# Reading a nanobody's grip on a winged-helix regulator

We start with the surface the binder covers: a patch where a helix meets a turn and then strands. The helix offers acidic and polar side chains, the turn offers glycines and exposed backbone, and the strands add greasy residues with charged ones among them. The target is a winged helix-turn-helix transcriptional regulator from Nitrososphaera, a family best known for binding DNA.

Target sequence: MKRDRRNFYPSLRVISKILRILLENPTITRTDLCQKAGLNYSRFLNHLDWLGQKGIIELKLDSCRVVVTLTKNGREFTMMLNQNNIR

The binder is a nanobody, and both chains are numbered sequentially from their first residue.

Starting binder: QVQLQESGGGLVEAGGSLRLSCLGSGLAIALYSVGWFRQAPGKEREFVASISFSGGTTNYADSVKGRFTISRDNAKNTVYLQMSSLKPEDTAVYYCAGRSGINYKVWGQGTQVTVSS

The predicted pose of the binder on its target:
């Protein structure tokens, strides 16, 4: 039970912060993204998993590194959040 | 060249157990959320279970909840499906698939599971 989170509910503030960083850094490692977001790693991974499940981000190899990138749907979602000024 | 290889299928008595493996041969499975699907003869392929790329979130079809467990070991480049309390209706070819973005883009060749009564 305990660690399954039973329907993890992401923080919109954290999601918005991660997405803003990804817009400014189109190719960034998970470690650098976590550091820029100022999150502990467990909370970061939960949010990253959620973003991946929604098709907002994906992981790719770039020069033998695993990087996080916004998908087309993720860029559209991010622009929608910015237009609506949802925090 | 095959990028995902399923193994562990076979013939098993009802009530028995099997563990399927999905090996990333030629790709880093850690990049993907992984799903297991199955297809019985004459039926459409159906979702069985999935696991997020960090392993923190899993999902199961109602028909397998409580009996099947999906897990991953990224260090071994492998995803597992532990199947318990098997029933004849679980008989199918089982496929693993890697999801990047919104679609499952990489598919294995499948492994046959046959459950006899």
């Amino acid at each position: 039970m305990k660690r399954d989170r039973r329907n993890f509910y992401p923080s919109l503030r954290v999601i918005s912060k991660i997405l803003r960083i990804l817009l400014e850094n189109p190719t960034i490692t998970r470690t650098d993204l976590c550091q820029k977001a100022g999150l502990n790693y467990s909370r970061f991974l939960n949010h990253l998993d959620w973003l991946g499940q929604k098709g907002i981000i994906e992981l790719k190899l770039d020069s033998c590194r695993v990087v996080v990138t916004l998908t087309k749907n993720g860029r559209e979602f991010t622009m929608m959040l910015n237009q609506n000024n949802i925090r | 060249q095959v990028q995902l290889q399923e193994s562990g299928g076979g013939l098993v008595e009802a009530g028995g157990s099997l563990r399927l493996s999905c090996l990333g041969s030629g790709l880093a499975i850690a990049l993907y959320s992984v799903g297991w699907f199955r297809q019985a003869p004459g039926k459409e392929r159906e979702f069985v279970a999935s696991i997020s790329f960090s392993g923190g979130t899993t999902n199961y079809a109602d028909s397998v909840k409580g009996r099947f467990t999906i897990s991953r070991d990224n260090a071994k480049n492998t995803v597992y499906l532990q199947m318990s309390s098997l029933k004849p209706e679980d008989t199918a070819v089982y496929y693993c698939a890697g999801r990047s973005g919104i679609n499952y883009k990489v598919w294995g060749q499948g492994t046959q599971v046959t459950v006899s009564s």

In the starting model, CDR2 sits on the helix. Binder S52 and S54 hydrogen-bond to target D49, as does the backbone of G56, while F53 lies over L48, D49, G52 and L59. CDR1 contributes L31, which rests on strand residues L59, K60, L61 and V66. From CDR3, R99 reaches the backbone of Q53, S100 hydrogen-bonds to E58, and I102 touches G55.

Structures and binding outcomes alike are computed here, not measured, so hear every verdict as a prediction.

## CDR2 over the helix and turn

The first mutant carries F53->V in CDR2, and it is expected to weaken binding badly. In the incumbent, F53 spreads over L48, D49, G52 and L59. With valine the model settles on no reliable placement, so there are no new contacts to read. A plausible reason is size: valine is much smaller than phenylalanine and has no ring to cover that patch. The starting design remains the incumbent.

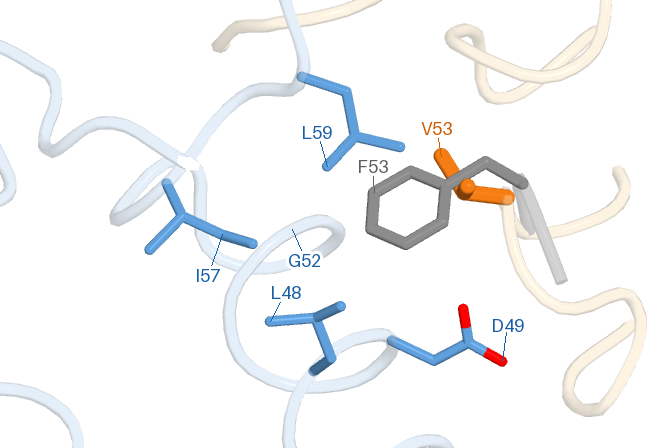
F53->V, laid onto the earlier design's pose, near target L48, D49, G52, I57 and L59; the old side chain is gray, the new one orange and the target's residues blue. Throughout, dashed lines are the polar contacts of just the one model drawn; only those that persist from model to model count as bonds in the text.

Next, T57->I, further along CDR2. This mutation was evaluated for its effect on predicted binding to the target, and the call is favorable. T57 only grazes D49; I57 makes firm contact with D49, W50 and Q53. Isoleucine's larger, greasier side chain probably suits the face of W50. This mutant becomes the incumbent.

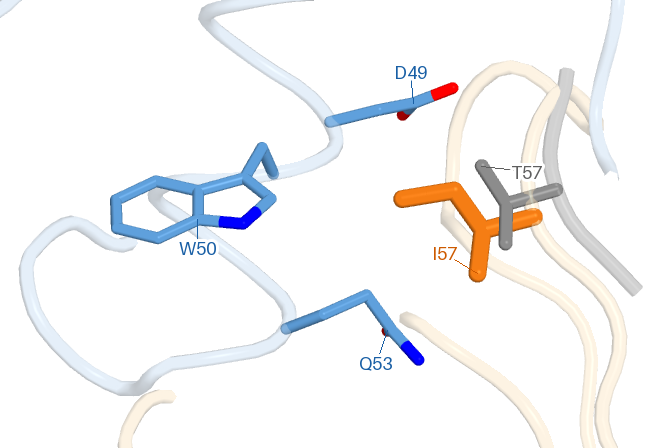
T57->I beside target D49, W50 and Q53.

Change: S50->Y with G56->F, both in CDR2. Predicted effect on the binder's hold on the target: tighter. Y50 now lies against Q53, which S50 hardly met. F56 covers L45, N46 and D49, and its backbone keeps the hydrogen bond to D49 that G56 made. The backbone of G55 also bonds to D49, and N59 bonds to Q53, while S33 and S52 lose their contacts with Q53. Added aromatic surface may explain the gain, but the two mutations are not separated. The pair is carried forward.

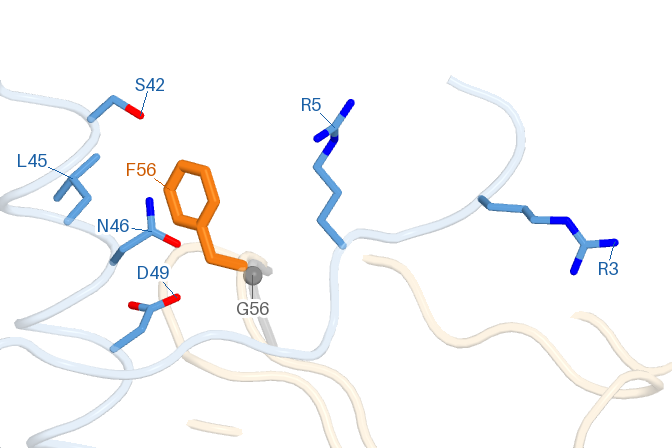
G56->F near target R3, R5, S42, L45, N46 and D49.

## CDR1 on the strands, CDR3 at the turn

Adding L31->T in CDR1 and S54->D in CDR2 should make binding much weaker, by prediction. L31 covers L59, K60, L61 and V66; S54 hydrogen-bonds to D49 through both side chain and backbone. The mutant has no dependable pose. Threonine is smaller and more polar than leucine, and aspartate puts a negative charge near the negative D49, so either could hurt; this mutant can't tell us which does. The incumbent stands.

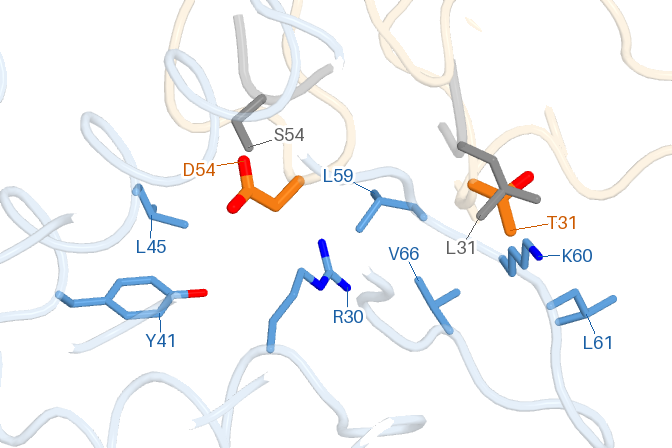
L31->T and S54->D, with target R30, Y41, L45, L59, K60, L61 and V66.

Looking at R99->Y in CDR3, the predicted binding verdict is strongly unfavorable. R99's side chain hydrogen-bonds to the backbone of Q53. Y99 still touches Q53, but that hydrogen bond is gone. The likely lesson is that contact with the ring doesn't replace arginine's polar reach. We keep the incumbent.

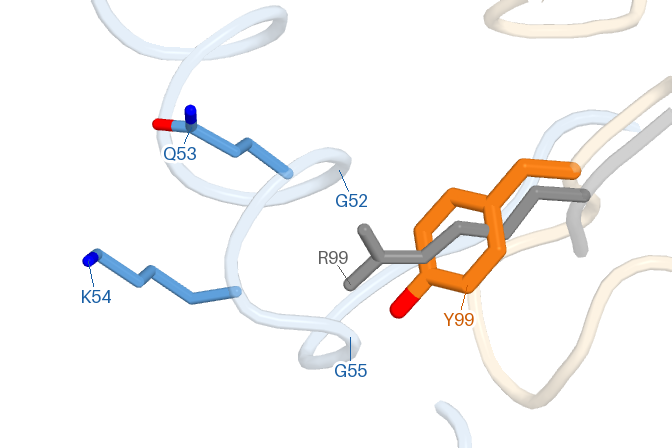
R99->Y near target G52, Q53, K54 and G55.

## CDR2 again, residue by residue

Now F53->R, which is expected to weaken binding badly. In the incumbent, F53 touches D49, G52, I57 and L59. The arginine version gives no trustworthy pose. Arginine is long enough, but it brings a charge and no aromatic ring to a patch that includes greasy I57 and L59, which is probably a poor match. The incumbent is unchanged.

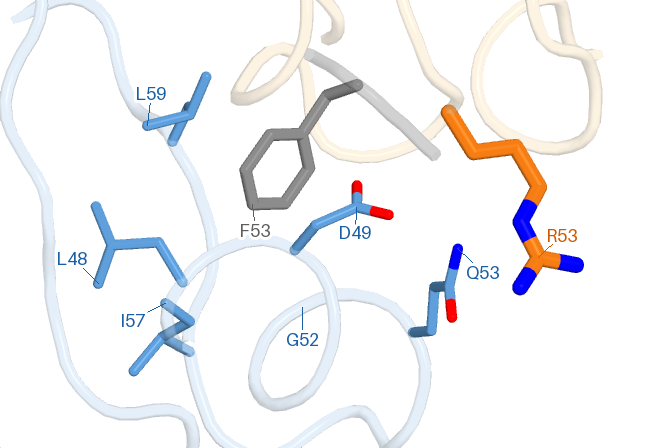
F53->R near target L48, D49, G52, Q53, I57 and L59.

I57->Y was evaluated for its effect on predicted binding to the target, and the call is unfavorable. I57 touches D49, W50 and Q53; Y57 keeps only Q53, and N59 loses its hydrogen bond there. The larger, more polar tyrosine seems not to fit where isoleucine does. The incumbent keeps its isoleucine.

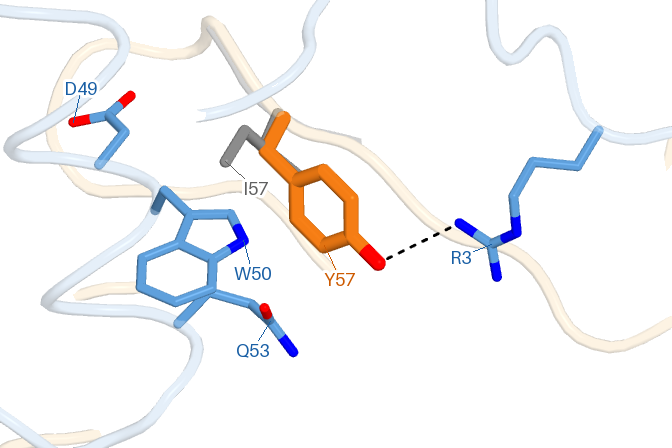
I57->Y near target R3, D49, W50 and Q53.

Change: S52->T, F53->Y and F56->V together. Predicted effect on the binder's hold on the target: looser. T52 retains both the contact and the hydrogen bond to D49. Y53 keeps G52 and L59 but drops D49 and I57. V56 keeps N46, D49 and its backbone hydrogen bond, but loses L45. The reduced coverage at 53 and 56 fits the result, though neither mutation can be blamed alone. The triple mutant is set aside.

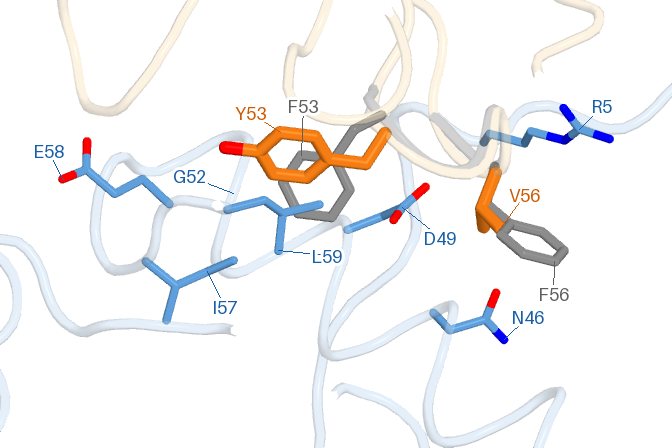
F53->Y and F56->V near target R5, N46, D49, G52, I57, E58 and L59.

Adding Y50->W, F56->R and T58->V to the binder should make binding tighter, according to the prediction. W50 still rests on Q53. R56 keeps L45, N46 and the backbone hydrogen bond to D49, while its side chain adds hydrogen bonds to S42 and N46. Position 58 has no steady target contact before or after. R99 also gains a hydrogen bond to the backbone of G52. Arginine's polar reach may help, but the three mutations arrive together and none earns sole credit. This is the new incumbent.

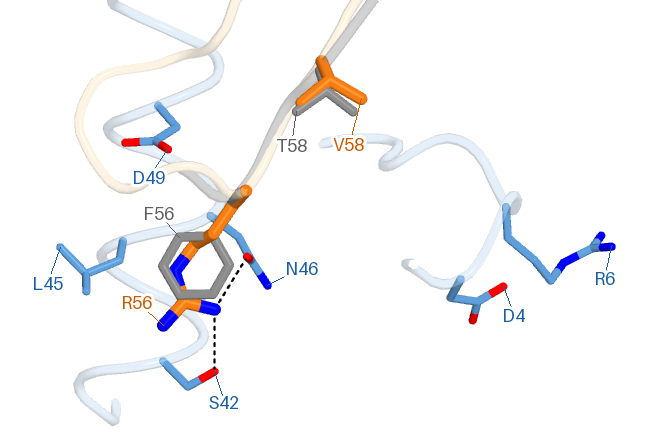
F56->R and T58->V near target D4, R6, S42, L45, N46 and D49.

## The strand face and the CDR3 edge

Looking at L31->W in CDR1 with G101->Y in CDR3, the predicted binding verdict is strongly unfavorable. L31 covers L59, K60, L61 and V66, while G101 lies lightly against G52, G55, I57, E58 and T71. No reliable pose emerges. Both replacements are much bulkier, so crowding is a reasonable guess, at one site or both. The incumbent holds.

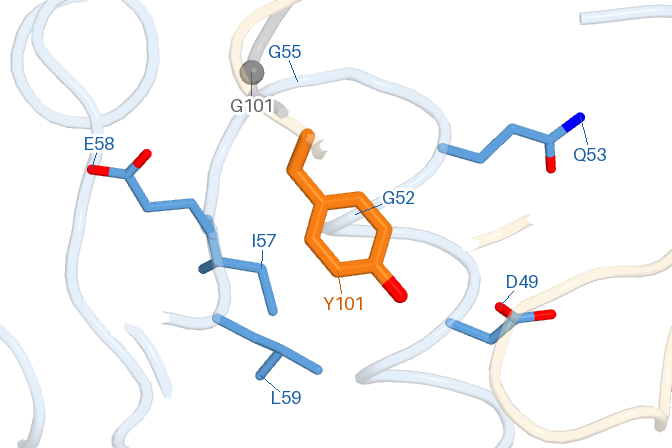
G101->Y near target D49, G52, Q53, G55, I57, E58 and L59.

L31->Y in CDR1, paired with N59->Q in CDR2, is expected to weaken binding. Y31 keeps V66 but gives up L59, K60 and L61. Q59 grazes Q53 just as N59 does. Elsewhere, F53 loses I57 and the backbone of G55 loses its bond to D49. Tyrosine's polar group may suit this greasy stretch less well than leucine, but the pairing leaves some doubt. The incumbent goes on.

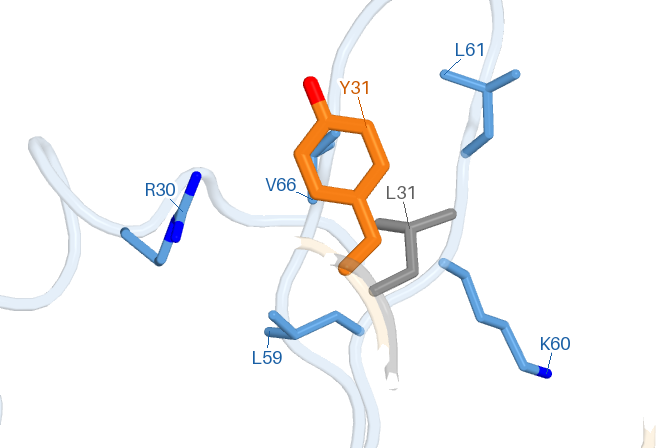
L31->Y near target R30, L59, K60, L61 and V66.

## Position 57 and its neighbors

I57->V was evaluated for its effect on predicted binding to the target, and the call is strongly unfavorable. I57 makes firm contact with D49, W50 and Q53. V57 only skims R5, D49 and Q53, and the hydrogen bonds from G55's backbone to D49 and from R99 to the backbone of G52 disappear. Valine is slightly smaller, and the lost reach probably matters. Isoleucine stays.

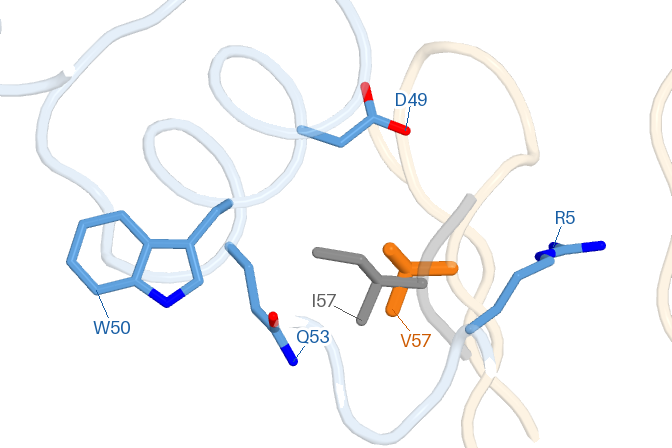
I57->V near target R5, D49, W50 and Q53.

Change: W50->S and F53->W. Predicted effect on the binder's hold on the target: much looser. S50 merely brushes Q53. W53 touches L48, G52, I57, E58 and L59, but not D49. S33 and S52 pick up Q53, and R56 picks up D49, while G55 and R99 lose the same two hydrogen bonds as in the previous mutant. With contacts both gained and lost, the size of the drop isn't really explained, and the mutations aren't separated. The incumbent survives.

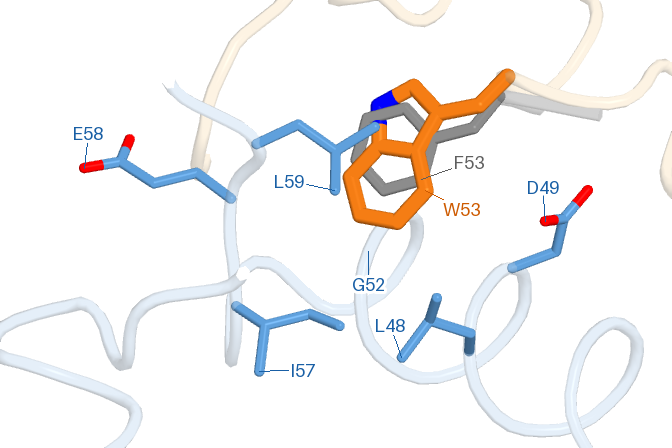
F53->W near target L48, D49, G52, I57, E58 and L59.

Adding I57->H to the binder should make binding weaker, by prediction. H57 touches F8, N46 and D49 and hydrogen-bonds to D49, but it leaves W50 and Q53. K105 gains a salt bridge to E58 and R56 touches S42; against that, R56 loses its contact with N46 and its backbone bond to D49, and G55 loses its own. Polar histidine seems a poor stand-in for isoleucine beside W50. The incumbent remains.

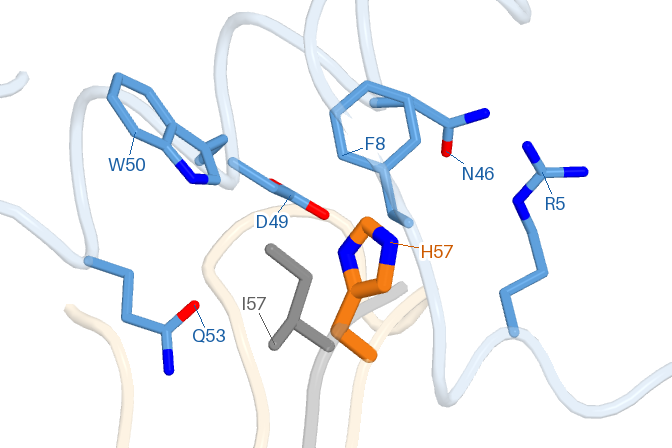
I57->H near target R5, F8, N46, D49, W50 and Q53.

## The CDR2 tip and the strands once more

Looking at G55->I, R56->P and S100->T together, the predicted binding verdict is strongly unfavorable. G55's backbone bonds to D49, R56 reaches S42, L45, N46 and D49, and S100 bonds to E58. The mutant yields no dependable pose. Proline lacks arginine's charged, hydrogen-bonding side chain, a likely handicap, but the three changes can't be untangled. The incumbent is kept.

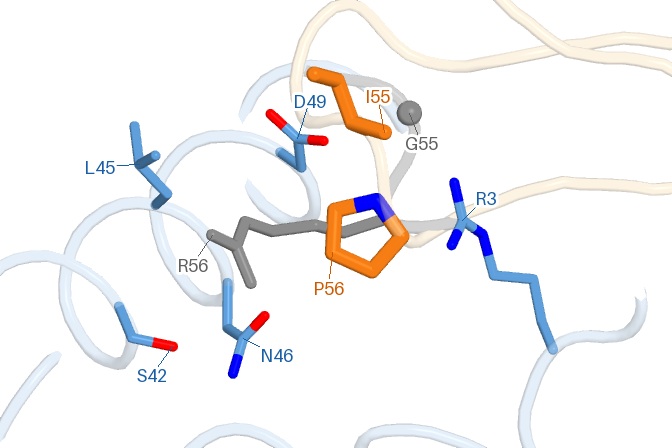
R56->P and G55->I, laid onto the earlier design's pose, near target R3, S42, L45, N46 and D49.

L31->E, alone in CDR1, is expected to weaken binding badly. E31 retains V66 but loses L59, K60 and L61. F53 also loses I57, and the hydrogen bonds from G55 to D49 and from R99 to G52 vanish. A negative charge probably sits poorly among these greasy residues, even with K60 nearby. The incumbent stands.

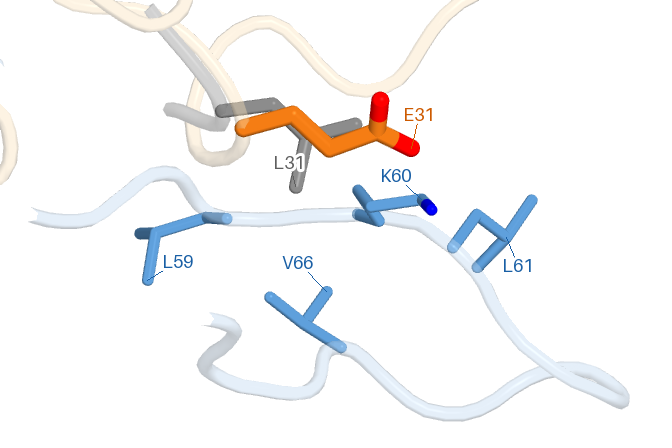
L31->E near target L59, K60, L61 and V66.

## The whole interface

The overall best is the mutant that brought in W50, R56 and V58, on top of the earlier I57. It is predicted to bind far better than the starting design.

Final binder: QVQLQESGGGLVEAGGSLRLSCLGSGLAIALYSVGWFRQAPGKEREFVAWISFSGRIVNYADSVKGRFTISRDNAKNTVYLQMSSLKPEDTAVYYCAGRSGINYKVWGQGTQVTVSS

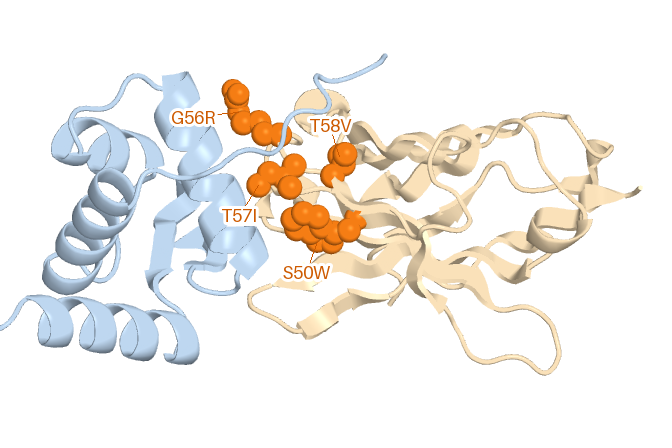
The whole final complex, target pale blue and binder pale orange, with the side chains that differ from the start as orange spheres.

So what does this target want? At 53, against D49, G52, I57 and L59, the predictions favor phenylalanine: valine and arginine each fail alone, and tyrosine and tryptophan fare worse in combinations. At 57, they favor isoleucine against D49, W50 and Q53, and disfavor valine, tyrosine and histidine.

At 31, they favor leucine on the strands. Glutamate fails alone; threonine, tryptophan and tyrosine fail in company. At 99, arginine's hydrogen bonds to the turn's backbone look important, and tyrosine is no substitute.

Other lessons are softer. Large aromatics at 50 and arginine at 56 appear in the favored combinations, but neither is proven alone. Keeping S52, S54 and G55 around D49, and S100 at E58, is the cautious choice, since changes there were only tried in groups. What the predictions advise against is trimming or charging the greasy contacts, or trading R99's hydrogen bonds for bulk.